Side-chain replacements in a minibinder against a DUF507 family protein

The target was a DUF507 family protein from Nitrospirota.

Target sequence: MRIPRSWVLPMARRIVEDLLRKRYISSKVDKEELVSITHDILLDELMVEDRLNEEVREILKQFEEEIENRRLDYKRLFDLTKQKLVRERNLIL

Starting binder: SAKKKRKALKLFFLLEKLVVNQLAKRAGIPIEGGEGALSASEKKELKKLKKIASKFTKKDIKYMTSKGIKFDEKSSDKELEKMQ

Predicted starting complex, target first:
Amino acid sequence: MRIPRSWVLPMARRIVEDLLRKRYISSKVDKEELVSITHDILLDELMVEDRLNEEVREILKQFEEEIENRRLDYKRLFDLTKQKLVRERNLIL
Amino acid sequence: SAKKKRKALKLFFLLEKLVVNQLAKRAGIPIEGGEGALSASEKKELKKLKKIASKFTKKDIKYMTSKGIKFDEKSSDKELEKMQ
Repeated sequence: MRIPRSWVLPMARRIVEDLLRKRYISSKVDKEELVSITHDILLDELMVEDRLNEEVREILKQFEEEIENRRLDYKRLFDLTKQKLVRERNLIL
Repeated sequence: SAKKKRKALKLFFLLEKLVVNQLAKRAGIPIEGGEGALSASEKKELKKLKKIASKFTKKDIKYMTSKGIKFDEKSSDKELEKMQ
């Protein structure tokens, strides 16, 4: 995600406030619970690529010694691994 | 720039629409006057805007969150013209 994570919560609050003002959702639901759920929804949508990048780093960390010893191209391995996972999981980045 | 701010507002609108749909699906929260799921065109635009989001500044993000409740195509153009 290119939007800083610290901004996702203010966006979530703003959306919840807007929805309550427009009466799209009942004011009987706890506002902070709505914000928490909305925050998770936004993170899920905005963080797909960041989470994938973190996972690829963790995978390649398991082979760190071999990559270093064989002087393999880390960037190329990262890109190939990432492309494989995007294809296998039908991810939309 | 005014073009980036317009795109930031569009992103906020699409995310709000996504949230409405997902609140109904994930949490079973009833949505009154709700909009349907994002159209195929809107999903495509959302994907484009997510890729452009790396170019958003702190001001663009603040603008997006402060203006999102009044966003529509006409209001967005009018607000951007005032900034020029």

All structures and outcomes here were predicted by computation, and none was checked by experiment.

Given Leu15→Tyr + Ile29→Trp + Lys50→His, the binder was predicted to bind worse than the starting design, which served as the first reference. Tyr15 added contact with target Met11, but His50 lacked the lysine's salt bridge and hydrogen bond to target Glu45, and Trp29 only grazed the target. Binder Arg26 also lost its salt bridge to target Asp44. These losses may have outweighed the added packing.

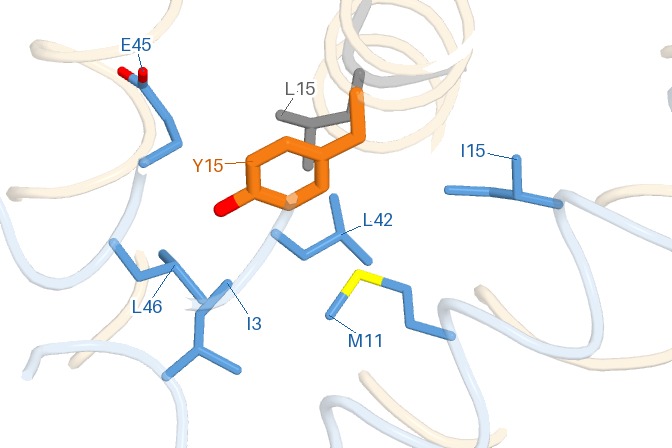
Leu15→Tyr near target Met11, Leu42 and Leu46, with the old side chain gray, the new one orange and target residues blue. Only one of the repeated predictions is pictured each time, with dashes for its possible hydrogen bonds; only those that persist from model to model count as bonds in the text.

The predicted effect of Glu16→Arg + Glu32→Lys was roughly neutral, and the reference stayed. Arg16 traded a salt bridge with target Lys22 for one with target Asp18, so either charge met both a partner and a like charge. Position 32 kept its backbone hydrogen bond to target Tyr24.

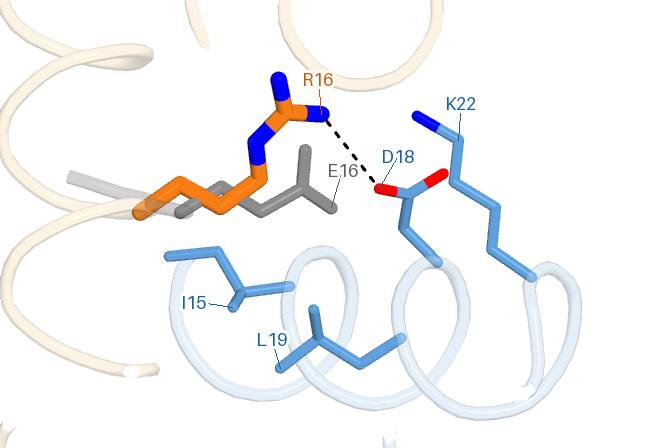
Glu16→Arg beside target Asp18 and Lys22.

The Leu15→Pro + Ile31→Val + Leu46→Met variant was modelled as binding far less tightly than the reference. Position 15 lost its packing against target Leu42 and Leu46, and the binder shifted. Proline lacks the backbone NH that a helix needs, so it may have distorted the first helix.

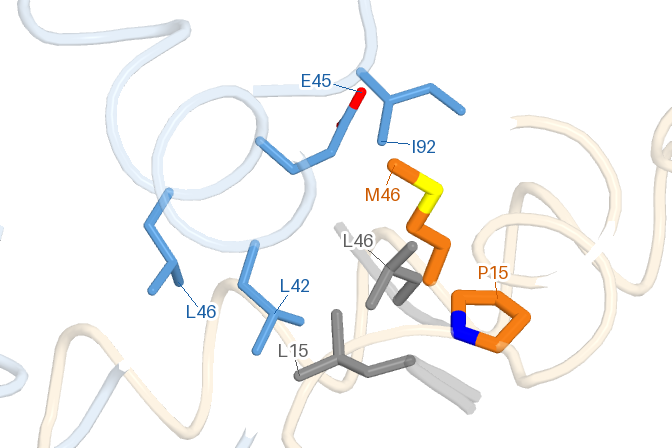
Leu46→Met and Leu15→Pro with target Leu42, Glu45, Leu46 and Ile92.

Our model estimated that Ile61→Phe + Ile69→Ser boosted binding, and this variant became the reference. Phe61 kept contact with target Trp7 and also reached Met11, while the smaller Ser69 gave up target Arg14 and Arg21 but retained Asp18. Broader hydrophobic packing by the ring plausibly helped, though neither replacement was tested alone.

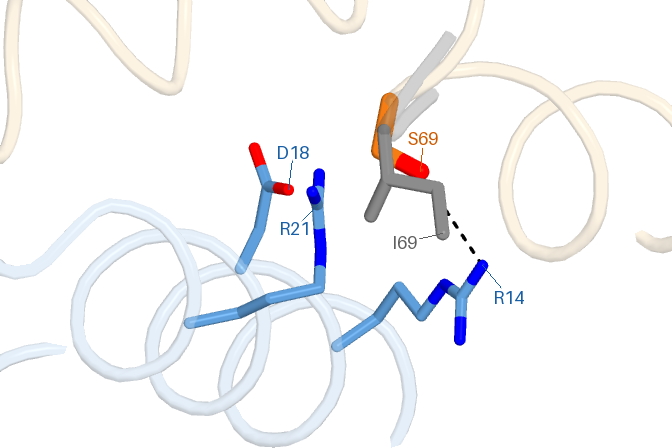
Ile69→Ser near target Arg14, Asp18 and Arg21.

Val19→Gln + Ile31→Asp: a far worse predicted binder, which could not be placed reliably on the target. Val19 had nestled among target Ile15, Thr38 and Leu42, and Ile31 had brushed target Tyr24 and Ile25. Polar groups are costly to bury and probably suited these largely nonpolar surroundings poorly.

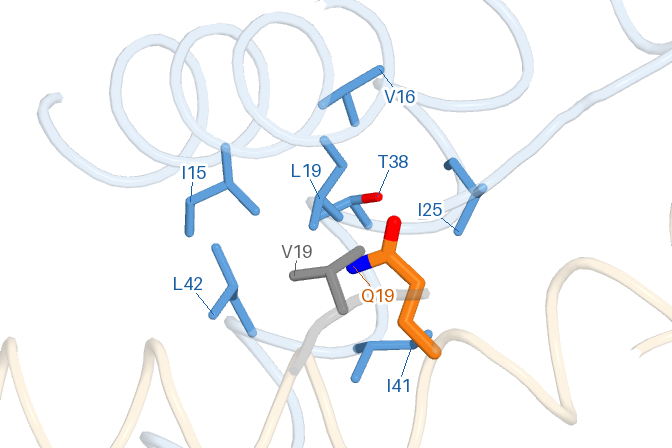
Val19→Gln among target Ile15, Thr38 and Leu42.

With Leu15→Tyr + Ser66→Asp, the binder was expected to bind better, and both replacements were carried forward. Where leucine had touched target Leu42, Tyr15 also reached target Ile3, Met11 and Leu46 and hydrogen-bonded to Glu45. Position 66 kept its backbone hydrogen bond to target Arg14. The ring's reach may have helped, although its earlier appearance in a losing variant showed that the accompanying changes mattered.

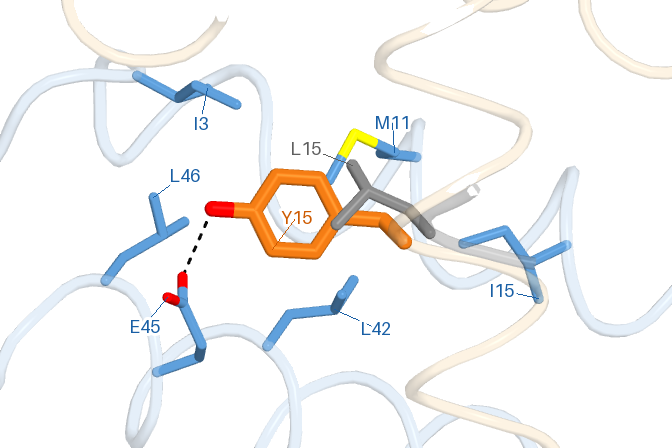
Leu15→Tyr with target Ile3, Met11, Leu42, Glu45 and Leu46.

The computed effect of Tyr15→Arg + Glu32→Asp was strongly unfavorable, and no dependable binding arrangement emerged. Position 32 had bonded through its backbone, so the likelier cause was a charged arginine entering the hydrophobic patch that Tyr15 had covered.

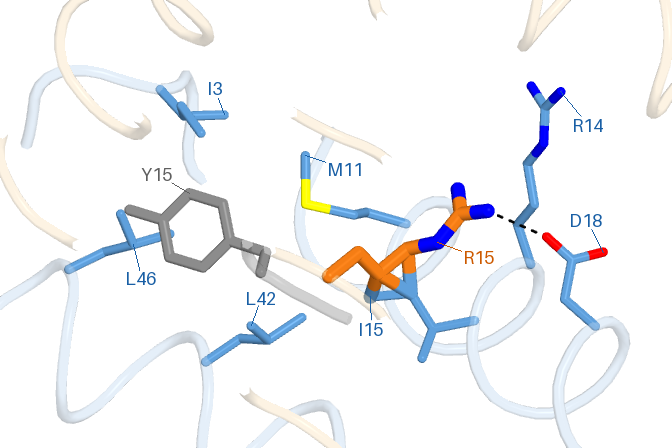
Tyr15→Arg near target Ile3, Met11, Arg14 and Leu42.

The complex with the Leu23→Ile + Glu32→Arg + Phe61→Ile variant was predicted to be weaker than that with the reference. Leu23 had rested against target Ile37 and Ile41, which the differently branched isoleucine only skimmed. Ile61 kept target Trp7 but lost Ile3 and Pro4. Since Arg32 preserved the backbone bond, looser packing seemed the better explanation.

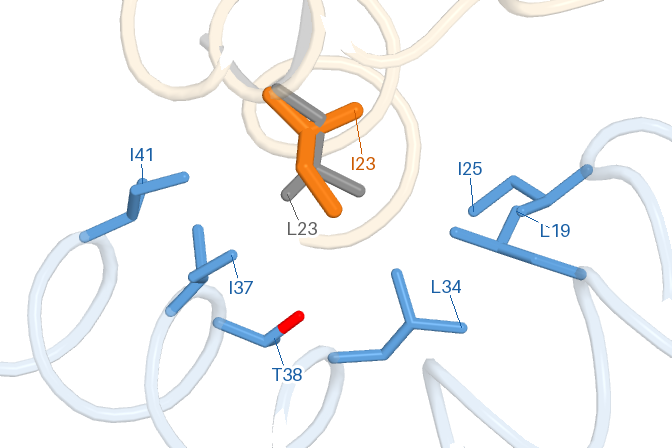
Leu23→Ile near target Ile25, Ile37, Thr38 and Ile41.

By our model's estimate, Glu16→Tyr + Lys50→Val left binding about unchanged, and the reference stood. Salt bridges to target Lys22 and Glu45 disappeared, but Tyr16 removed a like-charge pairing with target Asp18, and Val50 found target Ile3 and Leu46. Gains and losses may have cancelled.

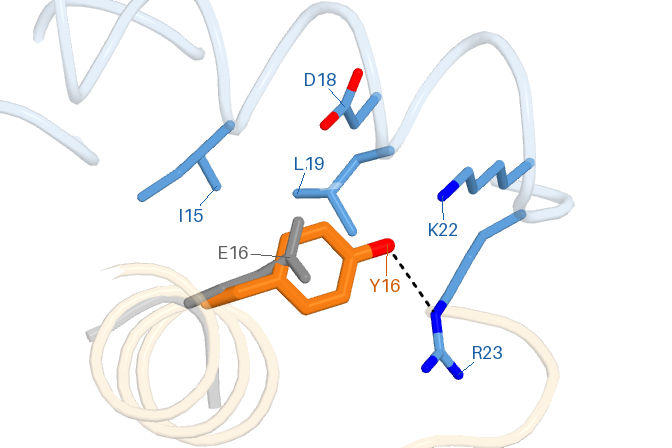
Glu16→Tyr beside target Ile15, Asp18, Leu19 and Lys22.

Lys50→Glu + Lys58→Asp + Thr65→Leu: a better predicted binder, and the new reference. In the second helix, Glu50 formed a salt bridge with target Arg2 in place of the one with Glu45, now a nearby like charge. In the third, Asp58 hydrogen-bonded to target Trp7, which lysine had hardly reached, and Leu65 added packing against target Arg14. Any of these could have helped, and the gain came despite binder Tyr15 losing its hydrogen bond.

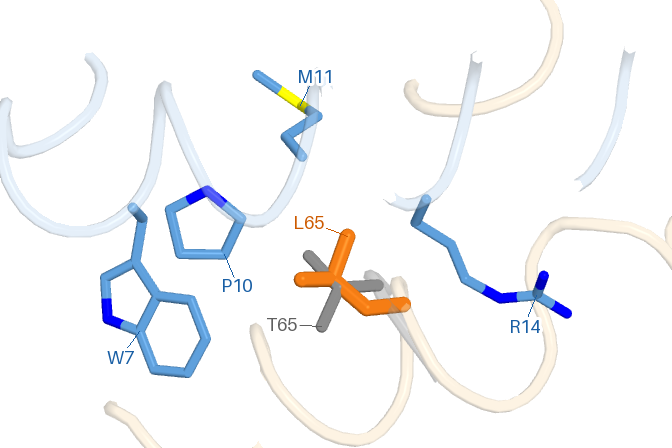
Thr65→Leu with target Trp7, Pro10, Met11 and Arg14.

Given Phe12→Trp + Lys62→Tyr, the binder was expected to bind much as before, so neither was kept. Trp12 lay against target Arg14 and Ile15 just as phenylalanine had. Tyr62 gained packing on target Trp7, perhaps offset by binder Glu16 losing contact with target Ile15 and Asp18.

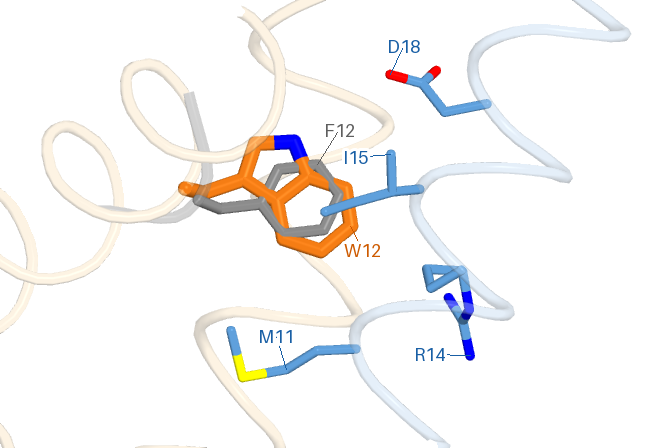
Phe12→Trp beside target Arg14 and Ile15.

For Lys47→Phe + Leu65→Asp, the predicted effect was highly unfavorable. Phe47 could not maintain the lysine's salt bridge and hydrogen bond to target Glu45. Asp65 kept its backbone bond but lost the packing on target Trp7, Pro10, Met11 and Arg14. Removing a charge pair and putting a charge against a greasy surface could both have contributed.

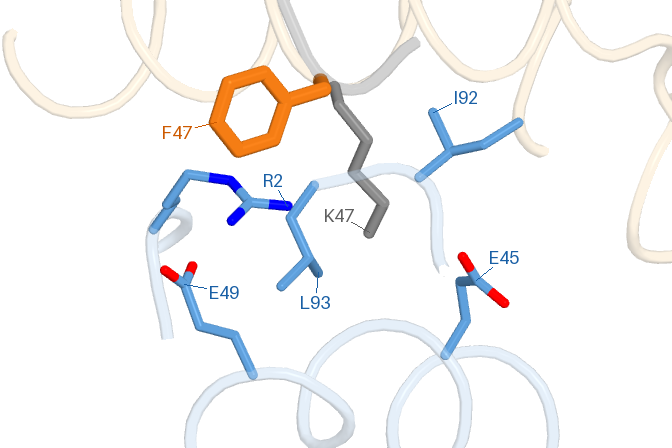
Lys47→Phe near target Arg2, Glu45, Ile92 and Leu93.

The Glu50→Lys + Phe61→Ile + Ser69→Ile variant, which restored three starting residues, was modelled as binding far less tightly than the reference. Lys50 paired with target Glu45 instead of Arg2, Ile61 lost target Ile3, and Ile69 lost target Asp18 and Lys22. The binder's loop at positions 29 to 31 also shed contacts, so the damage may have been spread across the interface.

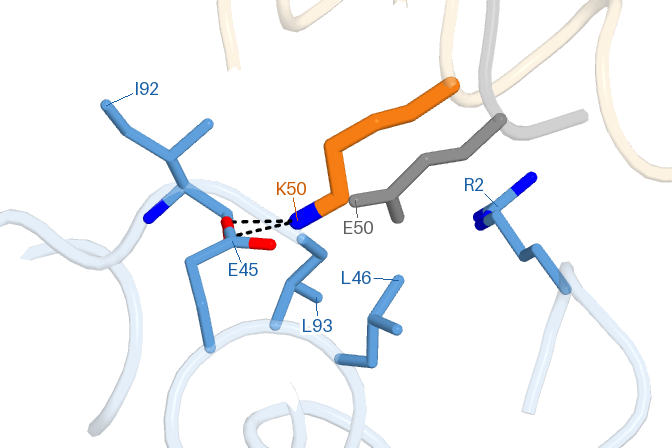
Glu50→Lys with target Arg2, Glu45, Leu46 and Leu93.

Our model estimated that Val19→Gln + Gln22→Val sharply diminished binding, leaving the binder's placement uncertain. Gln22 had lain against target Ile41. Both variants carrying Gln19 fared this way, which pointed to a need for nonpolar packing at position 19 without isolating it.

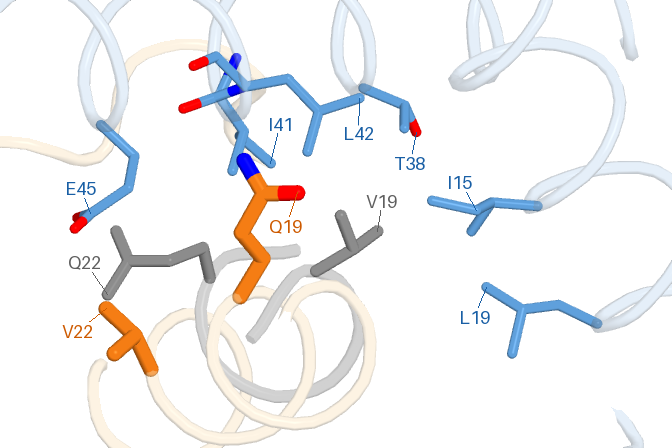
Val19→Gln + Gln22→Val laid onto the reference pose, with target Ile15, Thr38, Ile41 and Leu42.

Lys47→Val + Asp58→Trp: a much worse binder in the prediction. Val47 made no lasting contact, and the binder moved so that Trp58 met target Ile41, Leu42 and Glu45 instead of Trp7. Losing the polar bonds of Lys47 and Asp58 may have allowed the shift, or the bulky ring may have driven it.

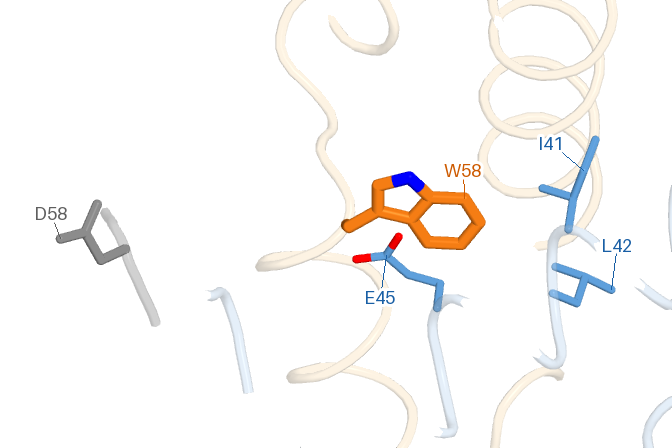
Asp58→Trp with target Ile41, Leu42 and Glu45, the old binder laid onto the new pose.

With Lys47→Phe + Ser69→Asn, the binder was predicted to bind worse. Phe47 still touched target Ile92 and Leu93 but lost the bonds to Glu45. Asn69 hydrogen-bonded to target Arg14 in place of Arg21 and Lys22. The lost polar contacts probably counted for more than the new one.

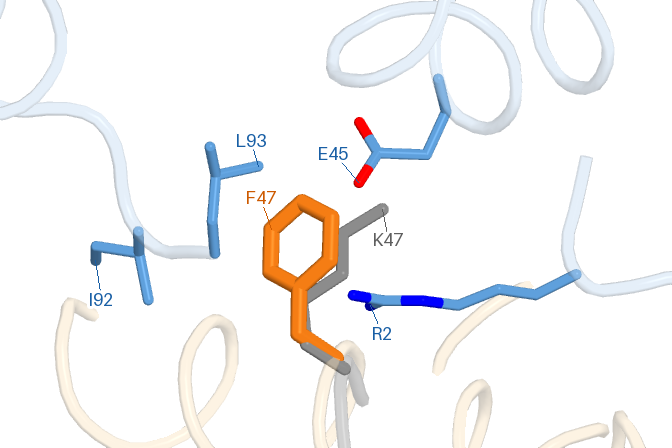
Lys47→Phe beside target Glu45, Ile92 and Leu93.

The computed effect of Phe12→Asp + Pro30→Phe + Lys43→Met was severely unfavorable, with no trustworthy complex to inspect. In the reference, Phe12 had covered target Arg14 and Ile15, Pro30 had bonded through its backbone to target Ser26, and Lys43 had paired with target Glu45. The contacts could not show which change mattered most.

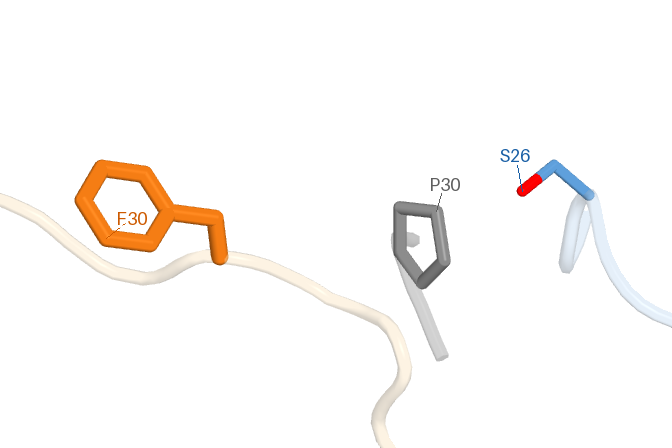
Pro30→Phe near target Ser26, the variant laid onto the reference pose.

The best design overall carried Leu15→Tyr + Lys50→Glu + Lys58→Asp + Ile61→Phe + Thr65→Leu + Ser66→Asp + Ile69→Ser. It was predicted to bind far better than the starting design, with a confidently modelled interface.

Final binder: SAKKKRKALKLFFLYEKLVVNQLAKRAGIPIEGGEGALSASEKKELKKLEKIASKFTDKDFKYMLDKGSKFDEKSSDKELEKMQ

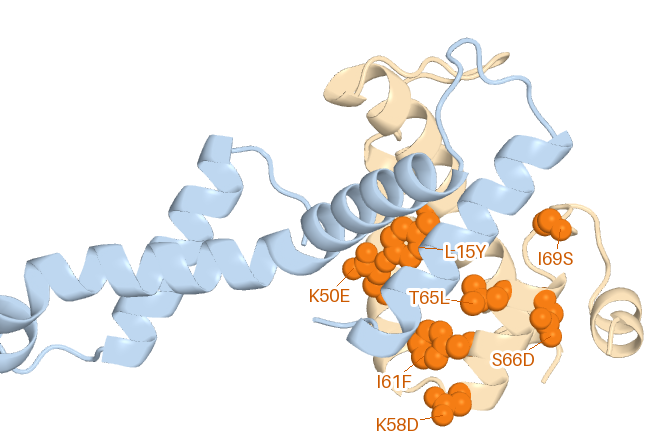
The whole final complex, with the target pale blue, the binder pale orange and side chains that differ from the start as orange spheres.

Because replacements always came in groups, the preferences at single positions remained inferences. The predictions favored a hydrophobic face on the binder's first helix: an aromatic ring at 12 against target Arg14 and Ile15, tyrosine at 15 across target Ile3, Met11 and Leu42, valine at 19 among target Ile15, Thr38 and Leu42, and leucine at 23 against target Ile37 and Ile41. On the third helix, they favored Phe61 and Leu65 covering the surface around target Trp7.

Around that core, the predictions favored matched polar partners: binder Lys47 with target Glu45, binder Glu50 with target Arg2, binder Asp58 with target Trp7, and binder Ser69 with target Arg21. Binder position 16 tolerated varied side chains, and position 32 kept its backbone bond when its charge was reversed. The changes to avoid, by these predictions, were proline within the first helix, charged or strongly polar residues at 12, 15, 19 or 65, isoleucine at 23 or 61, a bulky ring at 58, and a hydrophobic residue in place of Lys47.